Mutating a minibinder against a bacterial response regulator

The starting design is a 71-residue helical minibinder with no reliably predicted resting place on its target, a bacterial DNA-binding response regulator (possibly just one domain of it).

Target: MPPIRHIAERNQDENHPPRRILVADDDPSIATLIQLTLNGPRYEVVAASNGLEALTLFAEQSFDMVVLDVMMPYVDGFDACQRIRDQSDIPIVILTSRDGTDDVVHGFELGADDYITKPFRTAELLARVEAILRRVEGYKSRLAPPVVRVGPIEIDAPRHRVTVRGQEVNLTPMEFELLYFLAANAGQVFDREALFREVWGYDYVGETNLVDVCVRRLREKIEETPSRPRLIVTIRGVGYKLSEG

Starting design: SDDDYIPEEFQPIFDFFTEEEKKTILKGERMRRSAQAKGESLNDSPEYLEGKKMILDAVKDRFDEMIKKAQ

Predicted starting complex, target first:
Amino acid sequence: MPPIRHIAERNQDENHPPRRILVADDDPSIATLIQLTLNGPRYEVVAASNGLEALTLFAEQSFDMVVLDVMMPYVDGFDACQRIRDQSDIPIVILTSRDGTDDVVHGFELGADDYITKPFRTAELLARVEAILRRVEGYKSRLAPPVVRVGPIEIDAPRHRVTVRGQEVNLTPMEFELLYFLAANAGQVFDREALFREVWGYDYVGETNLVDVCVRRLREKIEETPSRPRLIVTIRGVGYKLSEG
Amino acid sequence: SDDDYIPEEFQPIFDFFTEEEKKTILKGERMRRSAQAKGESLNDSPEYLEGKKMILDAVKDRFDEMIKKAQ
């Protein structure tokens, strides 16, 4: 694990390469806007103009994050997301239209970490990219102990390491954040609105239960029998908790 | 035919595929575009879903090989 946030920023000042972001959108205006917004000392954007090119670049190069438009030639953003998730847990953000409520749910089901609705403001794009990459880097300052243990679960937040029953588990950024939040508050029940706000950092405006999707994906990775969960427990009519044991 | 046109900026990516794979990818793309033009819900369109499957099946082995080499 890299050290605290201040040291990581100092490493950036000491000629560390920028974080590489793969952006796939067949609209050259959107691709250019994202490049103008993000390219600089902290980030390098590599653009793909279709999903087939996105997968090719992903396979050939290393990236710290992927931003995927939904509708692209040859391979759409959902299929690209699935293929990338088969191989990697790096951050994935979906770009969607305002009409794309079902697209947001589907992207989350495939393992996307967040979404941005087009048209978007450049400040919103930058803020979302910065927030999710900070979480992946594990630089959050913590007053609580760095290792959290709840039943068979052990979370080393500075190292972004999770083991369950002694076995290391690979979680996407938002799966990690959700599990960590529940584990740090083990035994407490949180409703879906509170979980989204605490884990994603903003209030979700919509009728979709995106937290339910993330919980399902987590259960598939950490429960012995995901259909009969014993760790992440549903409290009917209220929300979710992580069982203390 | 004119329906098999690959824009110049996409041509290098198609160099990874055999001529039969290219034809399959292009046919799948035409099916996806046809479904989009009809304005139906794409997740429920058999033509769209079939086009997606044709493309993904045609590229599967090449993508898996590229991933293995990069690792």

All structures and binding changes here are computed, not measured. Each design is made from, and compared with, the best one so far, called the template. Mutated positions always belong to the binder.

1. What follows from R32→M/N43→L/I67→E, in helix 2, a loop and helix 3, where no contacts can yet be assigned? Predicted affinity rises sharply, and this design becomes the template. L43 nestles against target F78, D102 and H106, while E67 forms a salt bridge with target R83 and a hydrogen bond with Q87. M32 only grazes the target. A greasy anchor and a charge pair plausibly settle the binder, though their shares cannot be separated.

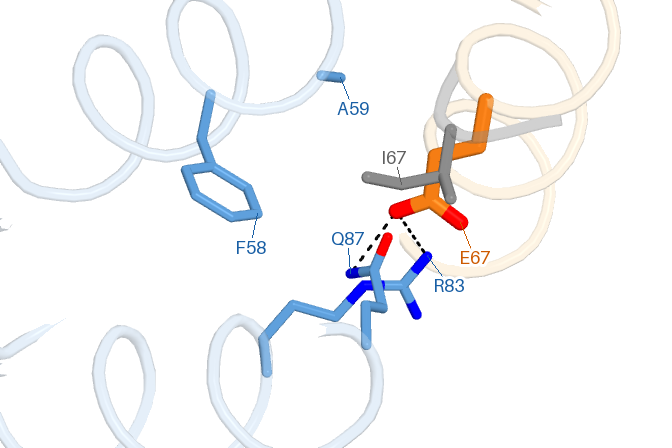
I67→E beside target F58, A59, R83 and Q87, with the old side chain gray, the new one orange and target residues blue. Each close-up shows one of several predicted models, with close polar atoms joined by dashes; the description keeps to bonds found in a majority of the models.

2. K38 in helix 2 has no lasting partner, and F63 in helix 3 lies against target L52, L55 and T56. How does K38→R/F63→L fare? It is predicted to bind better and becomes the template. R38 stays free, while L63 touches target L55 and R83. Binder V59 and A70 gain contact with target L52 and E60, though K52 and E67 lose some packing. The smaller leucine may let helix 3 seat more comfortably.

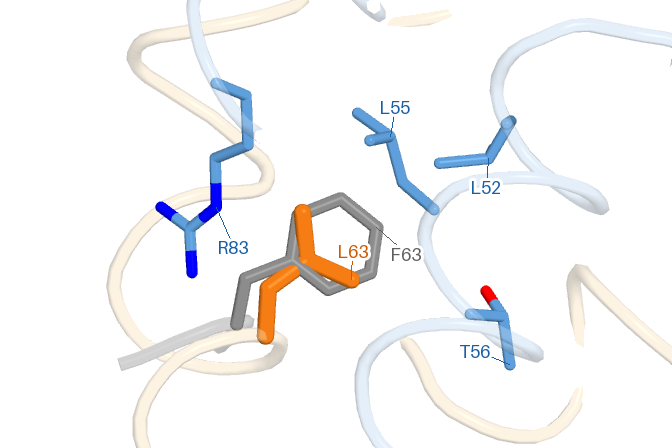
F63→L with target L52, L55, T56 and R83.

3. Loop residue L42 rests on target M71, while R62 in helix 3 holds nothing steadily. What does L42→P/R62→Y do? The predicted effect is positive, and both mutations are kept. P42 still meets M71, and Y62 lies on target L52 and hydrogen-bonds to T56. Binder Y48 also reaches M71, while contacts shuffle near the end of helix 3. Tyrosine suits a nonpolar patch bordered by a hydroxyl, and proline may stiffen the loop; either could account for the gain.

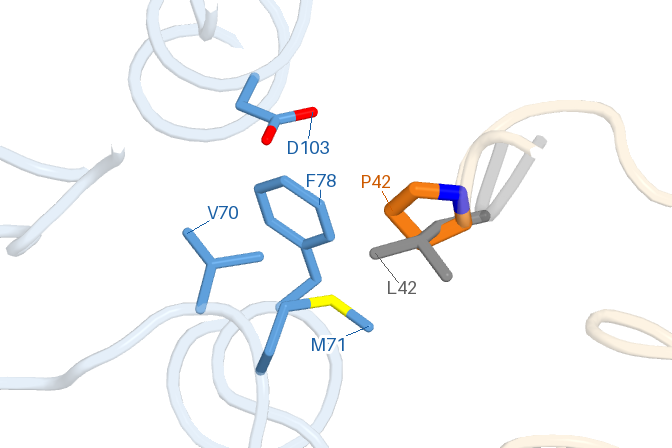
L42→P with target V70, M71, F78 and D103.

4. I25 in helix 2 touches target Y74, L56 in helix 3 covers target V75 and D79, and E67 holds target R83 and Q87. What comes of I25→L/L56→Y/E67→D? This is a poorer predicted binder, so the template stays. L25 keeps Y74, and Y56 hydrogen-bonds to R83 but leaves V75. The shorter D67 retains its polar bonds without lying against Q87. Lost packing may outweigh the added hydrogen bonding.

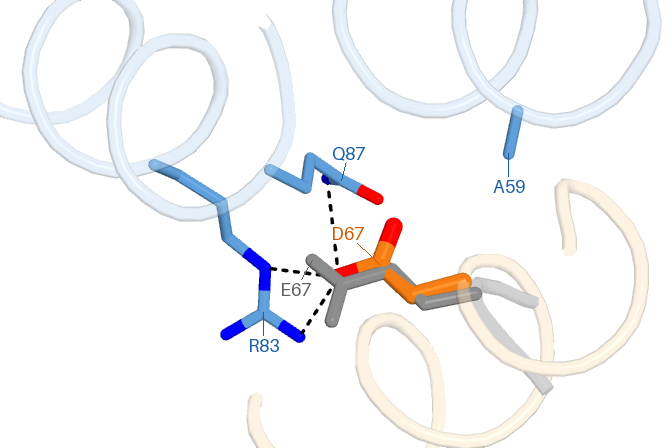
E67→D with target A59, R83 and Q87.

5. F10 in helix 1 sits against target S49, N50 and Y74, Y62 against target L52 and T56, and E67 against target R83 and Q87. What is the effect of F10→V/Y62→H/E67→P? These mutations are expected to reduce affinity and are dropped. All three new residues merely brush the target, and the bonds to T56, R83 and Q87 disappear. The smaller side chains probably fall short of their partners, and proline may also disturb helix 3.

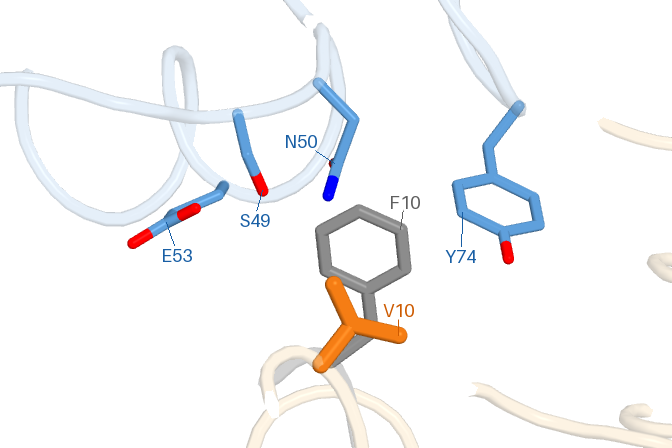
F10→V with target S49, N50, E53 and Y74.

6. I13 in helix 1 contacts target L52 and E53, and L43 contacts target F78, D102 and H106. Where does I13→K/L43→Y lead? The design is predicted to bind worse and is set aside. Yet K13 forms a salt bridge with target E60, and Y43 keeps leucine's partners while hydrogen-bonding to the backbone at target D102 and D103. Polar bonds must compete with water, so they may not repay the loss of isoleucine's cover over L52.

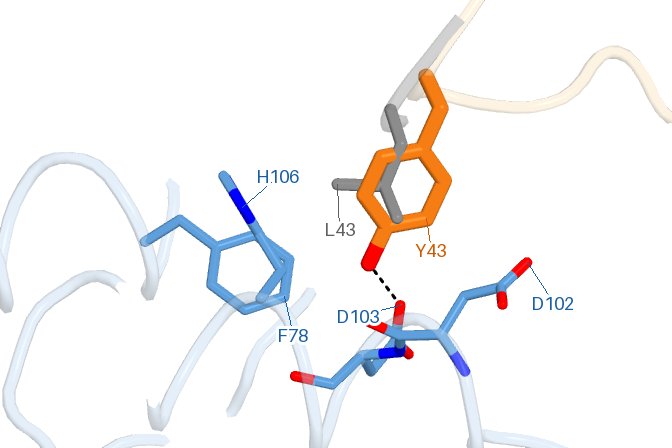
L43→Y with target F78, D102, D103 and H106.

7. With P42 on target M71 and L56 on target V75 and D79, what happens under P42→S/L56→K? Predicted affinity falls steeply, and the template stands. S42 still touches M71, while K56 pairs with D79 but gives up V75. As with Y56, a polar bond replaces nonpolar contact, apparently a poor trade here. Serine may also loosen the loop.

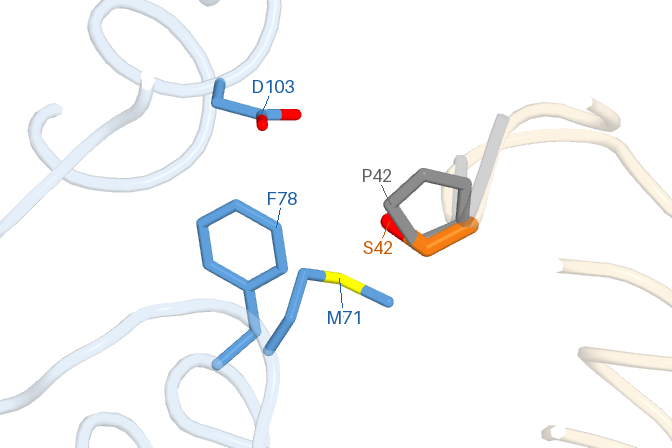
P42→S with target M71, F78 and D103.

8. E29 in helix 2 lies against target P73 and Y74 and hydrogen-bonds to the Y74 backbone, while L63 meets target L55 and R83. How does E29→L/L63→E compare? It is a far poorer predicted binder and is discarded. The binder no longer has a dependable placement. Leucine's side chain cannot supply the hydrogen bond, and E63 would put a charge against L55, so either mutation could be responsible.

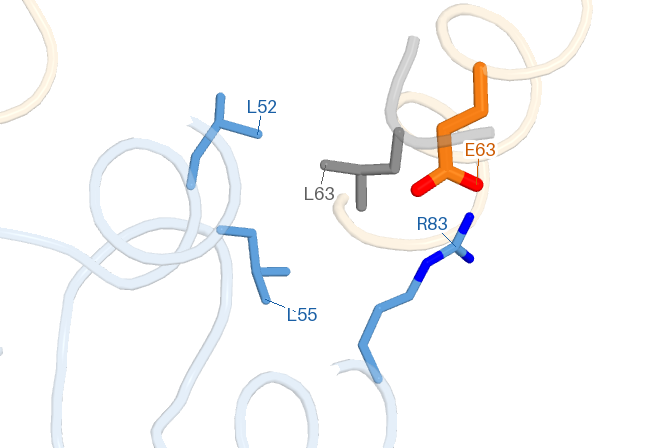
L63→E, laid onto the template's pose, with target L52, L55 and R83.

9. What about E29→M/P42→E, which alters the residues at target P73 and Y74 and at target M71? The predicted effect is strongly negative, and neither mutation is kept. Again, no clear pose emerges. Methionine is a weak hydrogen-bond partner for the Y74 backbone, and E42 would bring negative charge near target D103, which may add to the cost.

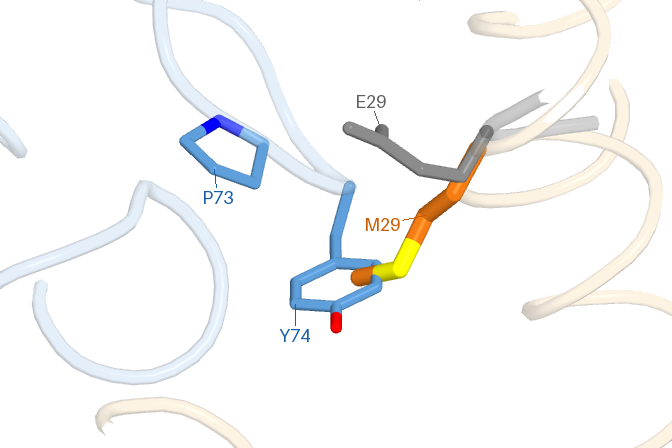
E29→M, laid onto the template's pose, with target P73 and Y74.

10. Loop residue F17 touches target L52, E29 holds target P73 and Y74, and M66 in helix 3 rests on target A59 and E60. What does F17→V/E29→W/M66→W bring? The design is predicted to bind much worse and goes no further. Its position on the target becomes uncertain. Valine may not reach L52, and the tryptophans may crowd the interface, but no single cause can be identified.

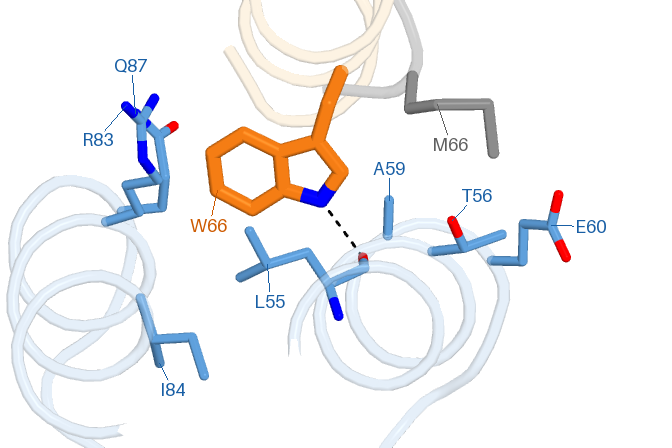
M66→W with target L55, T56, A59, E60, R83, I84 and Q87.

11. E29 hydrogen-bonds to the backbone of target Y74, and Y62 to target T56 while covering L52. What results from E29→K/Y62→A? Predicted affinity drops a long way, leaving the template unchanged. The model cannot place this design with confidence. Lysine donates hydrogen bonds but cannot accept them as glutamate does, and alanine lacks both ring and hydroxyl, so both sites are probably weakened.

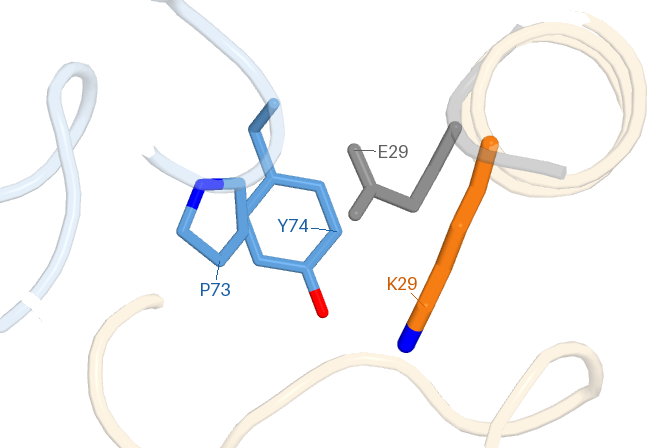
E29→K, laid onto the template's pose, with target P73 and Y74.

12. In helix 3, L56 covers target V75 and D79, and K60 just skims target R83. How does L56→I/K60→P turn out? The pair is expected to reduce affinity greatly and is not adopted. No trustworthy pose remains. A mid-helix proline breaks backbone hydrogen bonding and could bend the helix carrying much of the interface, although isoleucine's different branching may matter too.

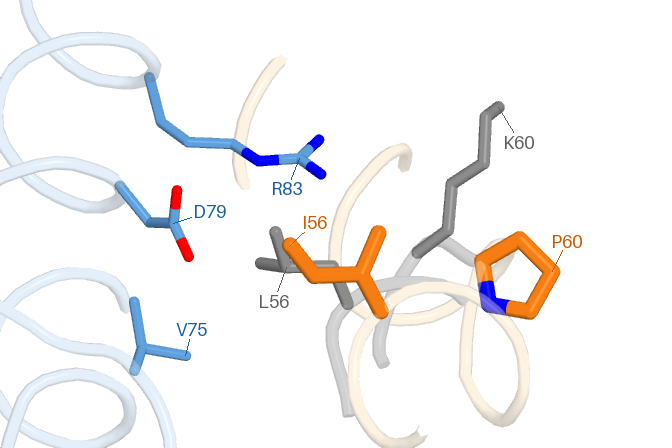
L56→I/K60→P with target V75, D79 and R83.

13. F17 leans on target L52, and E67 bonds with target R83 and Q87. What changes with F17→I/E67→Y? The result is a much poorer predicted binder, and the template is retained. I17 loses steady contact, while Y67 spreads over target F58, A59, R83 and Q87 without the polar bonds. The binder shifts, bringing its P7 and E9 onto target Y74 and taking I25 off it. Broader packing at 67 seems not to offset these losses.

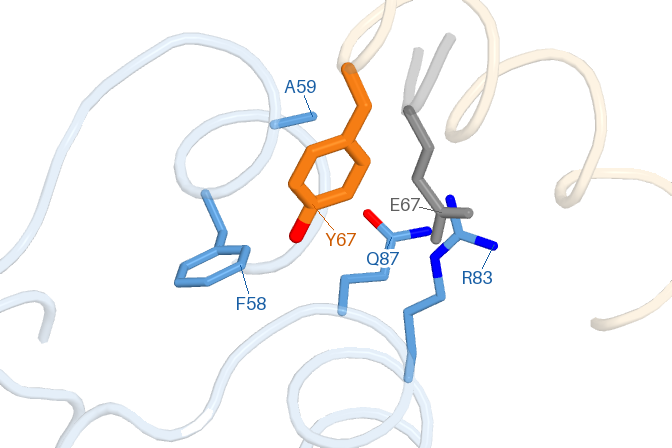
E67→Y with target F58, A59, R83 and Q87.

14. E9 in helix 1 hardly reaches target S49, whereas E67 engages target R83 and Q87. What does E9→F/E67→N do? Predicted affinity falls heavily, so both are dropped. The pose is no longer well defined. Neutral asparagine cannot form the salt bridge with R83, which is a plausible cause, but the bulky F9 may contribute.

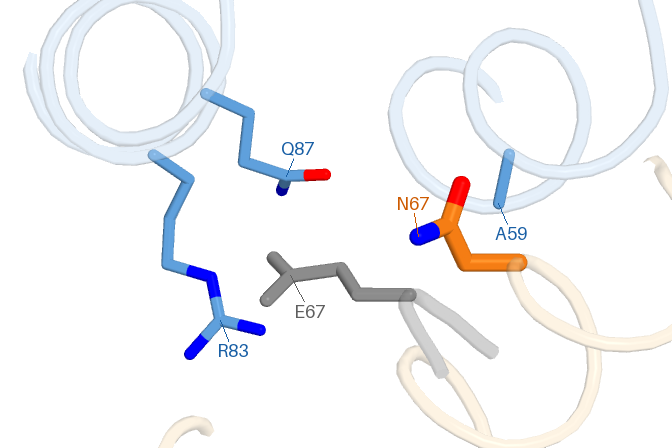
E67→N with target A59, R83 and Q87.

15. F14 in helix 1 sits against target Y74, and K60 lies at the edge of target R83. How does F14→L/K60→R fare? It is predicted to bind far worse, and the template holds. L14 loses Y74, R60 brings its positive charge close to R83, and the binder slides much as in design 13. Lost aromatic contact and charge repulsion are both likely causes.

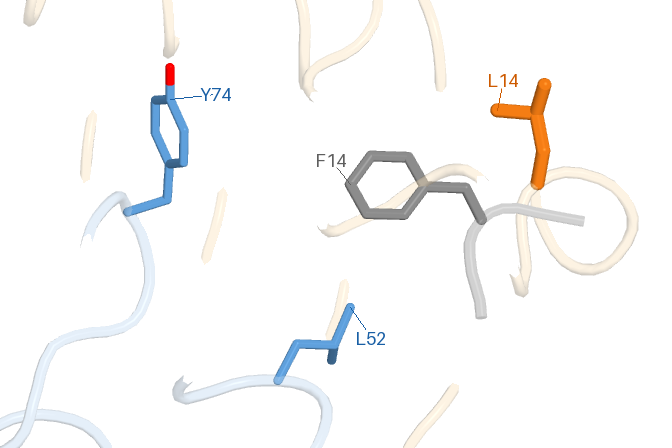
F14→L with target L52 and Y74.

16. E29 touches target P73 and Y74 and bonds to the Y74 backbone, and I55 in helix 3 also touches Y74. What comes of E29→N/I55→V? These mutations are expected to enhance affinity, and the design becomes the template. N29 and V55 keep the same partners, including the hydrogen bond, so the contacts do not explain the gain. Unlike the other replacements at 29, asparagine shares glutamate's side-chain carbonyl oxygen, which may preserve that bond.

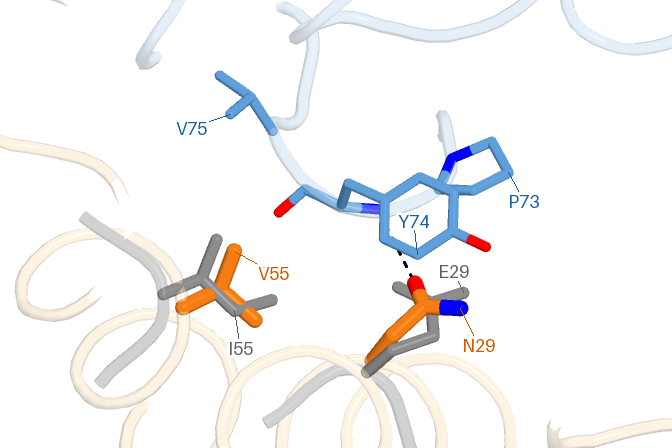
E29→N/I55→V with target P73, Y74 and V75.

17. L43 lies against target F78, D102 and H106, and E67 holds target R83 and Q87. What happens with L43→N/E67→I, which restores both starting residues? The predicted effect is large and negative, so the template stays. N43 hydrogen-bonds to target D103 and H106 but leaves F78, while I67 touches Q87 without the salt bridge. This supports the joint importance of L43 and E67, without separating them.

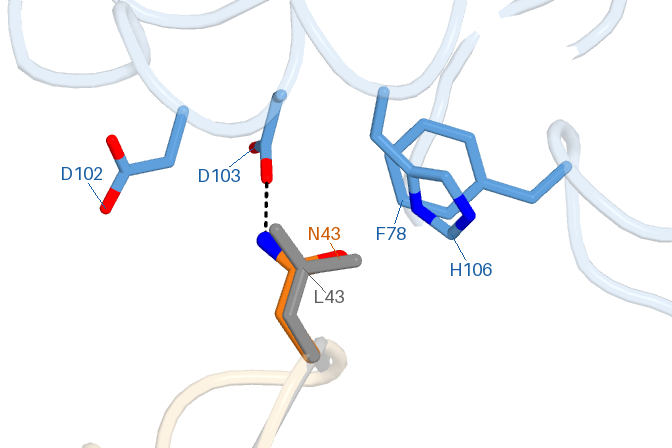
L43→N with target F78, D102, D103 and H106.

The best overall is design 16, a far better predicted binder than the start, with a confidently modelled interface. It carries E29→N/R32→M/K38→R/L42→P/N43→L/I55→V/R62→Y/F63→L/I67→E.

Final design: SDDDYIPEEFQPIFDFFTEEEKKTILKGNRMMRSAQARGESPLDSPEYLEGKKMVLDAVKDYLDEMEKKAQ

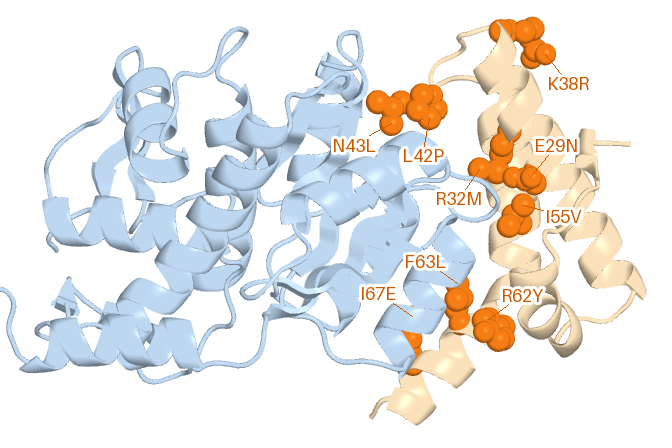
The whole final complex, with the target pale blue, the binder pale orange and side chains that differ from the start as orange spheres.

The predictions favor nonpolar cover over the target's exposed hydrophobic residues. Binder I13, F17, V59, Y62 and L63 surround target L52, while binder F14, I25 and V55 meet target Y74. Leucine at binder position 56 covers target V75, and the binder's P42 and L43 lie against target M71 and F78.

They also favor a few well-placed polar groups. These are asparagine or glutamate at binder position 29 for the backbone of target Y74, a tyrosine hydroxyl at 62 for target T56, and glutamate at 67 for target R83 and Q87. In the final model, binder K52 also pairs with target D76 and D79, and binder D64 with target R83.

Since mutations always came in groups, the cautions are inferences. The predictions argue against trading nonpolar contact for polar bonds at binder positions 13, 43 and 56, shrinking the aromatics at 10, 14, 17 and 62, and removing the hydrogen-bonding oxygen at 29 or the acid at 67. They also disfavor proline within helix 3 and positive charge pressed close to target R83.